# Side-chain swaps in an antibody Fv against UPF0150 protein ssr1258

The starting design is an antibody Fv set against a helix and a region of strands on the bacterial UPF0150 protein ssr1258. All structures and outcomes here come from computation, and none has been measured.

Target: MNKQEFYVLIERDEDGIYIGEVPQLKACYSQGETIDELMQNIREVIELCLEEIELESTSEFIGIQKVVV

Starting design: VH: EVQLVQSGAEVKKPGESLKISCKASGYTFTSHLIGWVRQMPGKGLEWMGIINPKRDVIRYSPSFQGQVTISADKSISTAYLQWSSLKASDTAMYYCARIEIEHRALDYWGQGTLVTVSS VL: DIQMTQSPSSLSASVGDRVTITCQASQDIRKNLNWYQQKPGKAPKLLIYDASSLFTGVPSRFSGSGSGTDFTLTISSLQPEDIATYYCQQGFLLTQFTFGQGTKVEIK

Modelled complex:
Amino acid sequence: MNKQEFYVLIERDEDGIYIGEVPQLKACYSQGETIDELMQNIREVIELCLEEIELESTSEFIGIQKVVV
Amino acid sequence: EVQLVQSGAEVKKPGESLKISCKASGYTFTSHLIGWVRQMPGKGLEWMGIINPKRDVIRYSPSFQGQVTISADKSISTAYLQWSSLKASDTAMYYCARIEIEHRALDYWGQGTLVTVSS
Amino acid sequence: DIQMTQSPSSLSASVGDRVTITCQASQDIRKNLNWYQQKPGKAPKLLIYDASSLFTGVPSRFSGSGSGTDFTLTISSLQPEDIATYYCQQGFLLTQFTFGQGTKVEIK
């Protein structure tokens, strides 16, 4: 099984805490005081939220695009 | 119906090992996470840690890291909590609970296992 | 970590009274707040998830509200079988759940 890629949407709250969310997984989010800490923590949450089932779905997550209006 | 049935009460001496169990039924065991909660006599609920039994991924509360071992055997739908060397301060009620990942709630609980460690 | 503070620590009320318990998180946890009821000698049971959603089989006299840092559990008309200790729990950090210290509810 090849490595799976996940995207982390990162925001910073008013206390300077980084909050990350993975749109590809249901309820997959975490936080950290630094981006490095967030990435370590979110990796752990991804592993907890993942099923072992191979991803051969008919839909594929392509990415996130910014749109200005 | 979802059920979590825990192993029976234990009376132990300091330094002894112990492994308690939590057998799940009524759902696909690997579809949910299992967590462990400690309740010391007369005290509130304390989070201990979590396991994803499908992937065998385990994470501990900082207070319990290195103090206990969480594991599961998905072939018999059972989660475990284990001590290599019990202390008198480990005297408590221990609950397993199923975690619904979307709401991050402990939706079904075992009946508890009372562990008494006396010197 | 996220600290959860419940108020009051205990209360005593009459049958039929409206009871309110509060829970405050040390940071914004959105709506990731759950409530549990633990009757004497029993395991806890989930009452409310996502701050305000009733779990299966929970009587409609129980309700929850709030978001962010301040949350409330309300029993609209206290019944004898509601004697229990109530706990809030934050689910915002999956690997580090925390519980409030509990609120003991008794009948006068």

H: and L: mark the binder's heavy and light chains, each numbered sequentially, and residues without a prefix belong to the target. H:L33, H:I50, H:N52, H:V57 and L:L94 gather around L48 on the helix, while H:R59 forms salt bridges with nearby E44 and E47. On the strand side, H:R104 and L:F92 lie against Y29, and L:L93 rests on Q31. Each variant is compared with the working design, the best one so far.

1. What do H:R59H and H:E102Y mean for binding? Predicted binding is about the same, so neither swap is kept. In CDR-H2, histidine gives up the salt bridges to E44 and E47 but touches E44 and L48. In CDR-H3, tyrosine stays against K26 without glutamate's charge pairing. These salt bridges appear dispensable, or else the new packing offsets them.

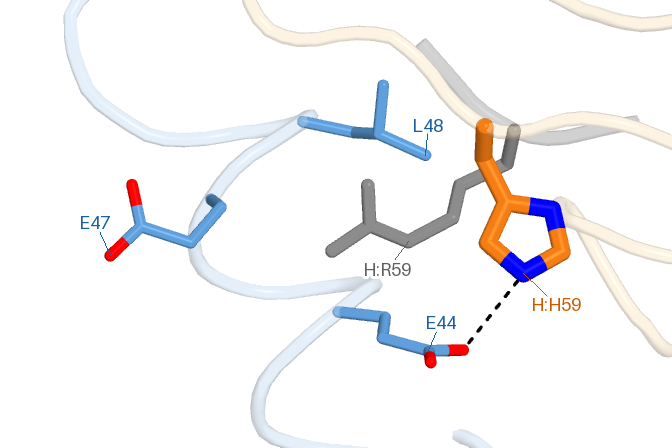
H:R59H near E44, E47 and L48, with the old side chain in gray, the new one in orange and target residues in blue. In every panel, a dashed line is a polar contact in that particular model; a bond that most other predictions lack is treated as absent in the text.

2. Should H:R55K with L:R30Y be a worry? No, the pair seems to leave predicted binding alone, and the working design stands. Lysine keeps the positive charge in CDR-H2 and leans on L50 as arginine does. In CDR-L1, L:R30 only grazes I19 and E21, and tyrosine finds no lasting contact, so little seems at stake there in this pose.

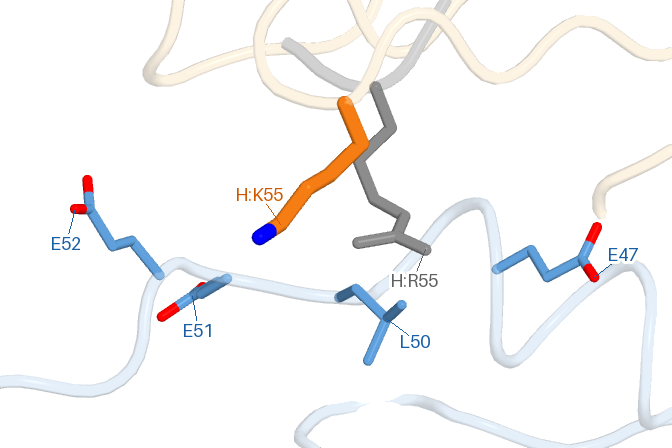
H:R55K with E47, L50, E51 and E52.

3. True or false: H:R104V, L:F92Q and L:L93S together would favor binding. False; they are predicted to disfavor it and are dropped. The original residues hydrogen-bond to the A27 backbone and cover Y29 and Q31. The variant has no reliable modelled placement, so its contacts are unknown. Smaller or more polar side chains may leave this patch poorly covered, but no single swap can be blamed.

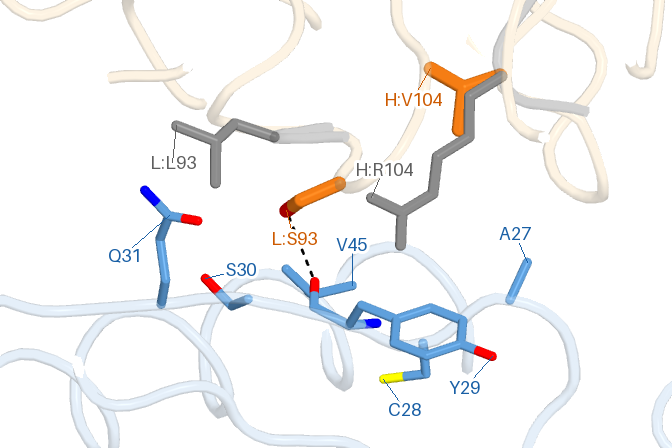
H:R104V and L:L93S beside the target stretch from A27 to Q31.

4. Is binding lost with L:R30K and L:N32F? No, it is predicted to be preserved, though with no gain to carry forward. Lysine reaches Y29, and phenylalanine trades a hydrogen bond to Y29 for packing against Y29 and A27. Elsewhere, H:N52 loses its bond to the L50 backbone. The exchange of polar for nonpolar contact may roughly balance.

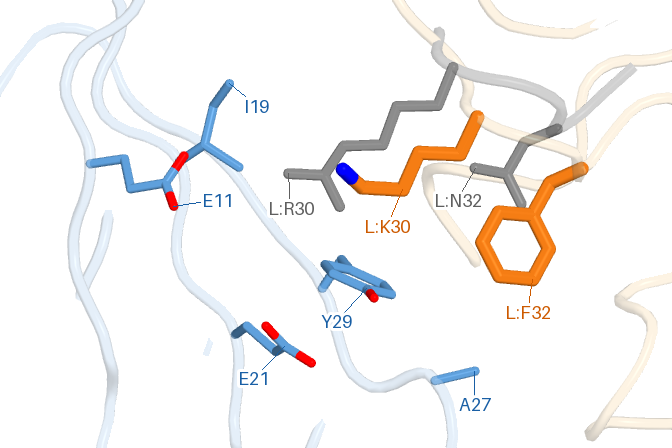
L:N32F and L:R30K with E11, I19, E21, A27 and Y29.

5. How would H:K54H, H:R104K and L:F92K change the interaction? They are expected to weaken it, and are set aside. The residues replaced contact E52, the A27 backbone and Y29, and the model cannot settle on a pose without them. As in variant 3, H:R104 and L:F92 change together, which suggests that disturbing both of these neighbors of Y29 is costly. H:K54H could also contribute.

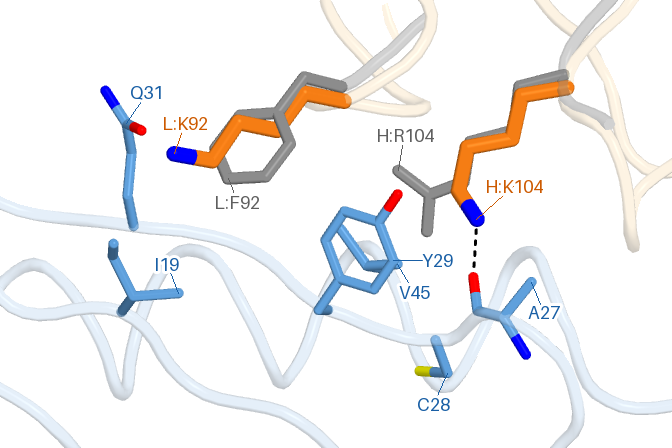
H:R104K and L:F92K near I19, A27, Y29 and Q31.

6. Is the variant with H:R55K and L:F92D predicted to strengthen or weaken binding? Neither; it stays about level and is not adopted. Lysine again rests on L50, while aspartate only brushes Y29, S30 and Q31. L:T95 gains a hydrogen bond to E44, H:R59 loses its salt bridge there, and L:D28 comes close to the like-charged D13. The ring at L:92 is evidently not essential in this setting.

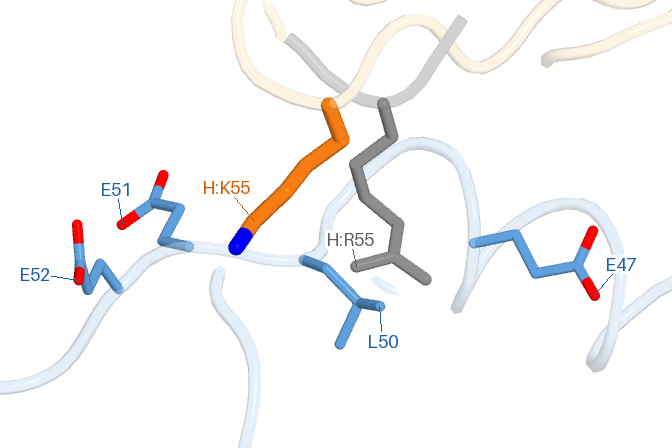
H:R55K alongside E47, L50, E51 and E52.

7. What follows for binding from H:I50F and H:R55Q? Predicted binding is reduced, and the working design stays. These CDR-H2 positions originally touch L48 and L50 respectively, but the variant yields no dependable pose. A bulky ring might crowd the site around L48, or glutamine might miss the positive charge that lysine retains near an acidic surface.

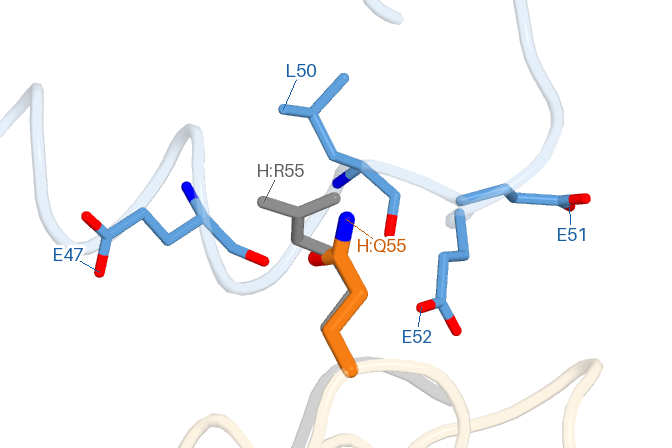
H:R55Q near E47, L50, E51 and E52, with the variant laid onto the earlier design's pose.

8. Is there reason for concern about H:R55K with H:R104Y? No, computed binding hardly moves, and neither swap is retained. Lysine shifts from L50 to a salt bridge with E51. Tyrosine leaves Y29, lies against A27 and bonds to the backbone of K26 instead of A27. H:L33 and H:I50 lose touch with L48, which may offset any gain. A large hydrogen-bond donor seems an adequate substitute at H:104.

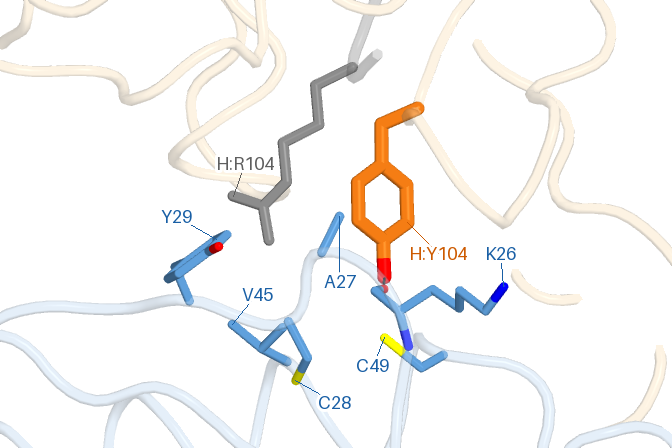
H:R104Y with K26, A27, C28 and Y29.

9. True or false: H:R59N with L:L93E would favor binding. True, by prediction, and this becomes the working design. In CDR-L3, leucine merely rests on Q31, whereas glutamate hydrogen-bonds to S30 and to both the side chain and backbone of Q31. An acceptor plausibly suits this polar stretch of strand. Asparagine replaces the salt bridges of H:R59 with a hydrogen bond to E44, while H:R55 pairs with E47 and L:F92 reaches Q31. The credit cannot be divided between the swaps.

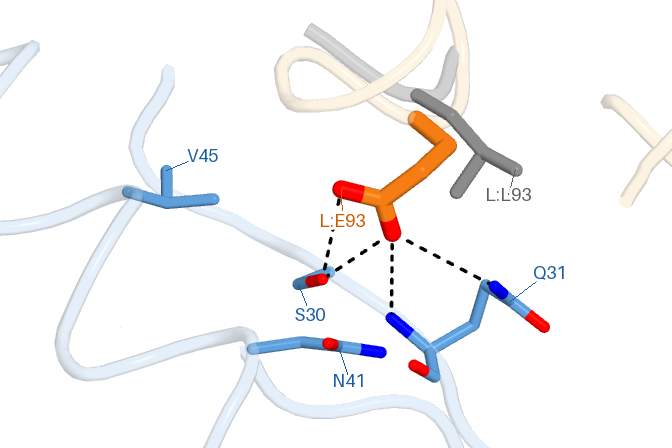
L:L93E with S30, Q31, N41 and V45.

10. Is binding lost with H:K54P and L:T95L? No, a gain is predicted, and both swaps carry forward. Threonine in CDR-L3 scarcely reaches the helix, but leucine fits against N41, E44 and V45, probably filling spare room. Proline keeps the contact with E52 and may stiffen CDR-H2. Framework residue H:K74 gains a salt bridge to E52, although L:E93 loses its bond to the Q31 side chain. Either swap could be responsible.

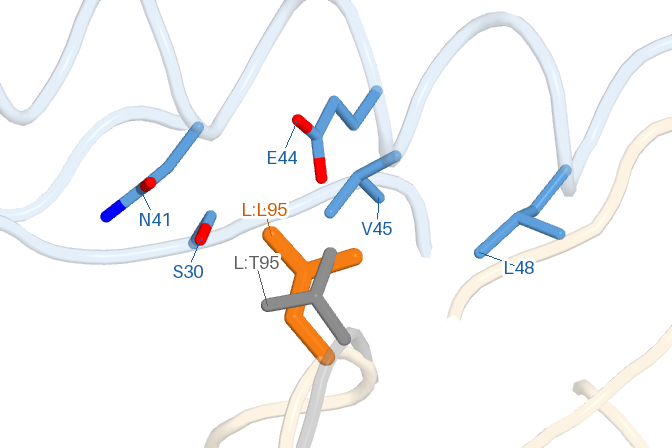
L:T95L among S30, N41, E44, V45 and L48.

11. How would L:E93L and L:L94E alter the interaction? They would weaken it in the model, so both are discarded. Leucine at L:93 touches Y29, S30 and Q31 but cannot make glutamate's side-chain hydrogen bonds. Glutamate at L:94 bonds to S30, and through its backbone to Y29, yet loses leucine's contact with L48 and puts a charge beside nonpolar V45. H:N52 also loosens from E47 and L48, and H:N59 loses its bond to E44. The polar and nonpolar side chains seem better placed in their previous order.

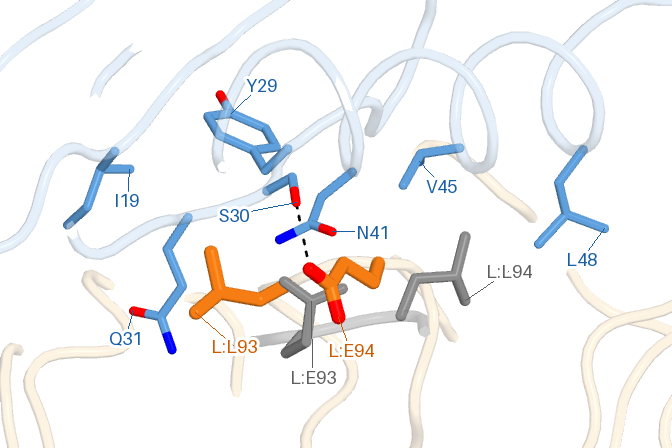
L:L94E and L:E93L near Y29, S30, Q31, V45 and L48.

12. Are H:N52M and L:R30K predicted to strengthen or weaken binding? To weaken it greatly, and they are not kept. No trustworthy pose emerges. In the working design, H:N52 hydrogen-bonds to the backbone of E47, L48 and L50 at the helix end, a role methionine cannot fill. That makes it the likelier cause, since L:R30K is tolerated in variant 4. However, L:R30 now has a salt bridge to E11, so its replacement may matter too.

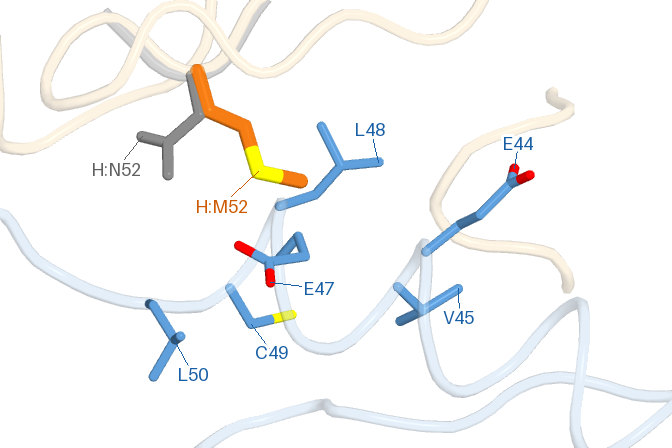
H:N52M near E47, L48, C49 and L50, with the variant laid onto the earlier design's pose.

13. What is the binding consequence of H:R55Q, L:R30Y and L:F92Y? Predicted binding falls sharply, and the working design is unchanged. The swaps remove the charges that pair with E47 and E11, and add a hydroxyl to the ring lying against I19, Y29 and Q31. With no credible pose, the cause is uncertain. H:R55Q also appears in variant 7, which hints that positive charge is useful there.

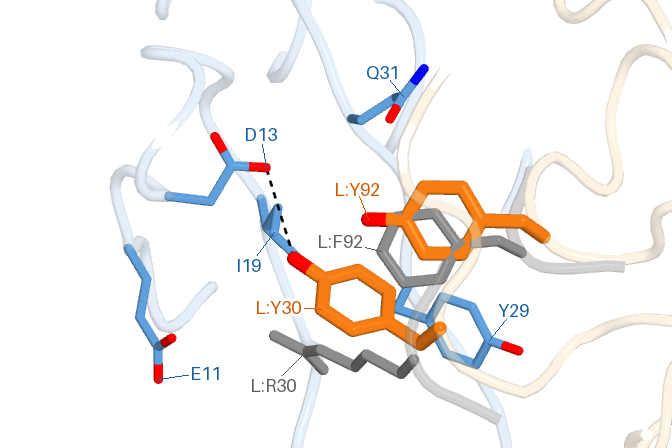
L:F92Y and L:R30Y with E11, D13, I19, Y29 and Q31.

14. Should H:V57S with L:L95K raise concern? No, predicted binding is roughly unchanged, and the pair is not taken up. Lysine keeps leucine's packing along N41, E44 and V45, adding a hydrogen bond to N41 and a salt bridge to E44. Serine hydrogen-bonds to E47 but gives up valine's contact with L48. A gain at one site may cancel a loss at the other.

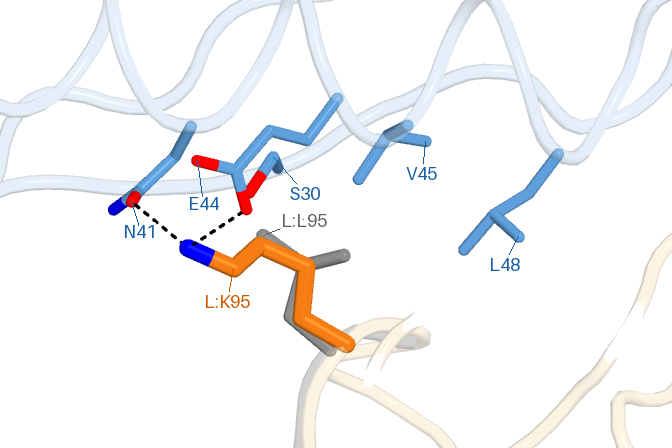
L:L95K with S30, N41, E44, V45 and L48.

15. True or false: H:V57S with H:I101R would favor binding. False; modelled binding is about the same, so the working design stands. Serine again trades L48 for bonds to E47. In CDR-H3, isoleucine touches C49, whereas arginine bonds to the L48 backbone and lies along E51. H:R55 gains backbone bonds to E52 and I53, but H:P54 and H:K74 lose hold of E52, so the changes may even out.

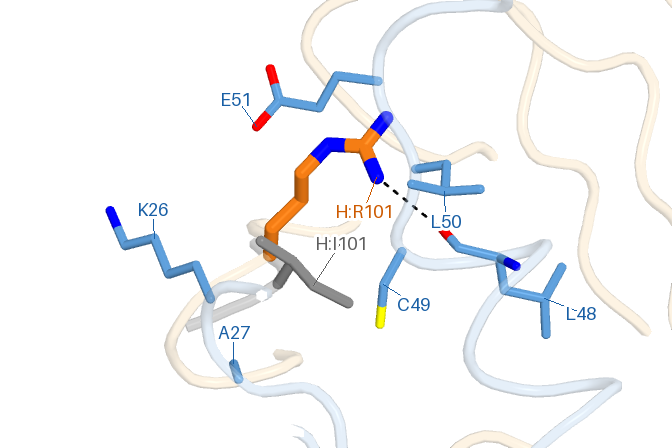
H:I101R near L48, C49, L50 and E51.

16. Is binding lost with H:I101R, L:D28S and L:L95K? No, it is predicted to improve, and all three swaps are kept. Arginine bonds to the L48 backbone and now forms a salt bridge with E51, while lysine again engages N41, E44 and V45. Serine in CDR-L1, like the aspartate before it, hardly contacts D13 and D15, but removing a negative charge may ease repulsion. H:L33 regains L48, and L:E93 recovers its bond to the Q31 side chain. Unlike variants 14 and 15, this one retains H:V57, although no comparison isolates the decisive difference.

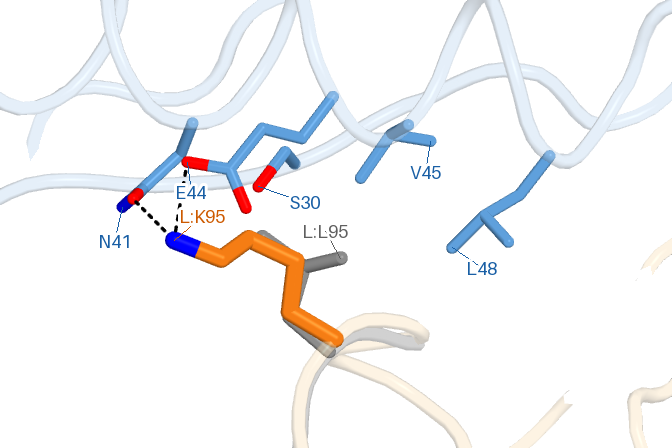
L:L95K beside N41, E44 and V45.

Variant 16 is the best design overall, with a confidently modelled interface and far better predicted binding than the start. It carries H:K54P, H:R59N, H:I101R, L:D28S, L:L93E and L:T95K.

Final design: VH: EVQLVQSGAEVKKPGESLKISCKASGYTFTSHLIGWVRQMPGKGLEWMGIINPPRDVINYSPSFQGQVTISADKSISTAYLQWSSLKASDTAMYYCARIEREHRALDYWGQGTLVTVSS VL: DIQMTQSPSSLSASVGDRVTITCQASQSIRKNLNWYQQKPGKAPKLLIYDASSLFTGVPSRFSGSGSGTDFTLTISSLQPEDIATYYCQQGFELKQFTFGQGTKVEIK

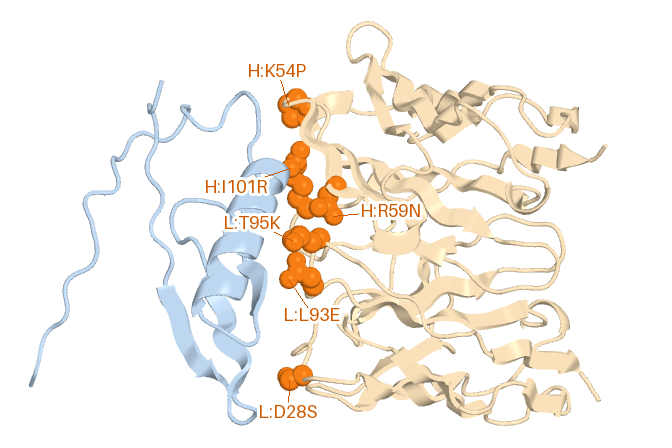
The whole final complex, with the target in pale blue, the binder in pale orange and side chains that differ from the start as orange spheres.

The predictions favor a nonpolar surround for L48, supplied by H:L33, H:I50, H:V57 and L:L94, with a small amide at H:52 to bond to the backbone at the helix end. Along the strand, they favor a hydrogen-bond acceptor at L:93 for S30 and Q31, and large side chains at H:104 and L:92 around Y29. L:95 appears to want enough length to reach N41, E44 and V45.

Around the acidic rim, the favored design places positive charges at L:95 for E44, H:101 for E51, H:74 for E52 and L:30 for E11. It also keeps one at H:55 and has a neutral residue at L:28, though a neutral amide suffices at H:59. Since every variant combines swaps, these assignments remain inferences. The predictions argue against methionine at H:52, glutamine at H:55, a bulky ring at H:50, reversing the polar and nonpolar roles of L:93 and L:94, and replacing H:R104 and L:F92 together.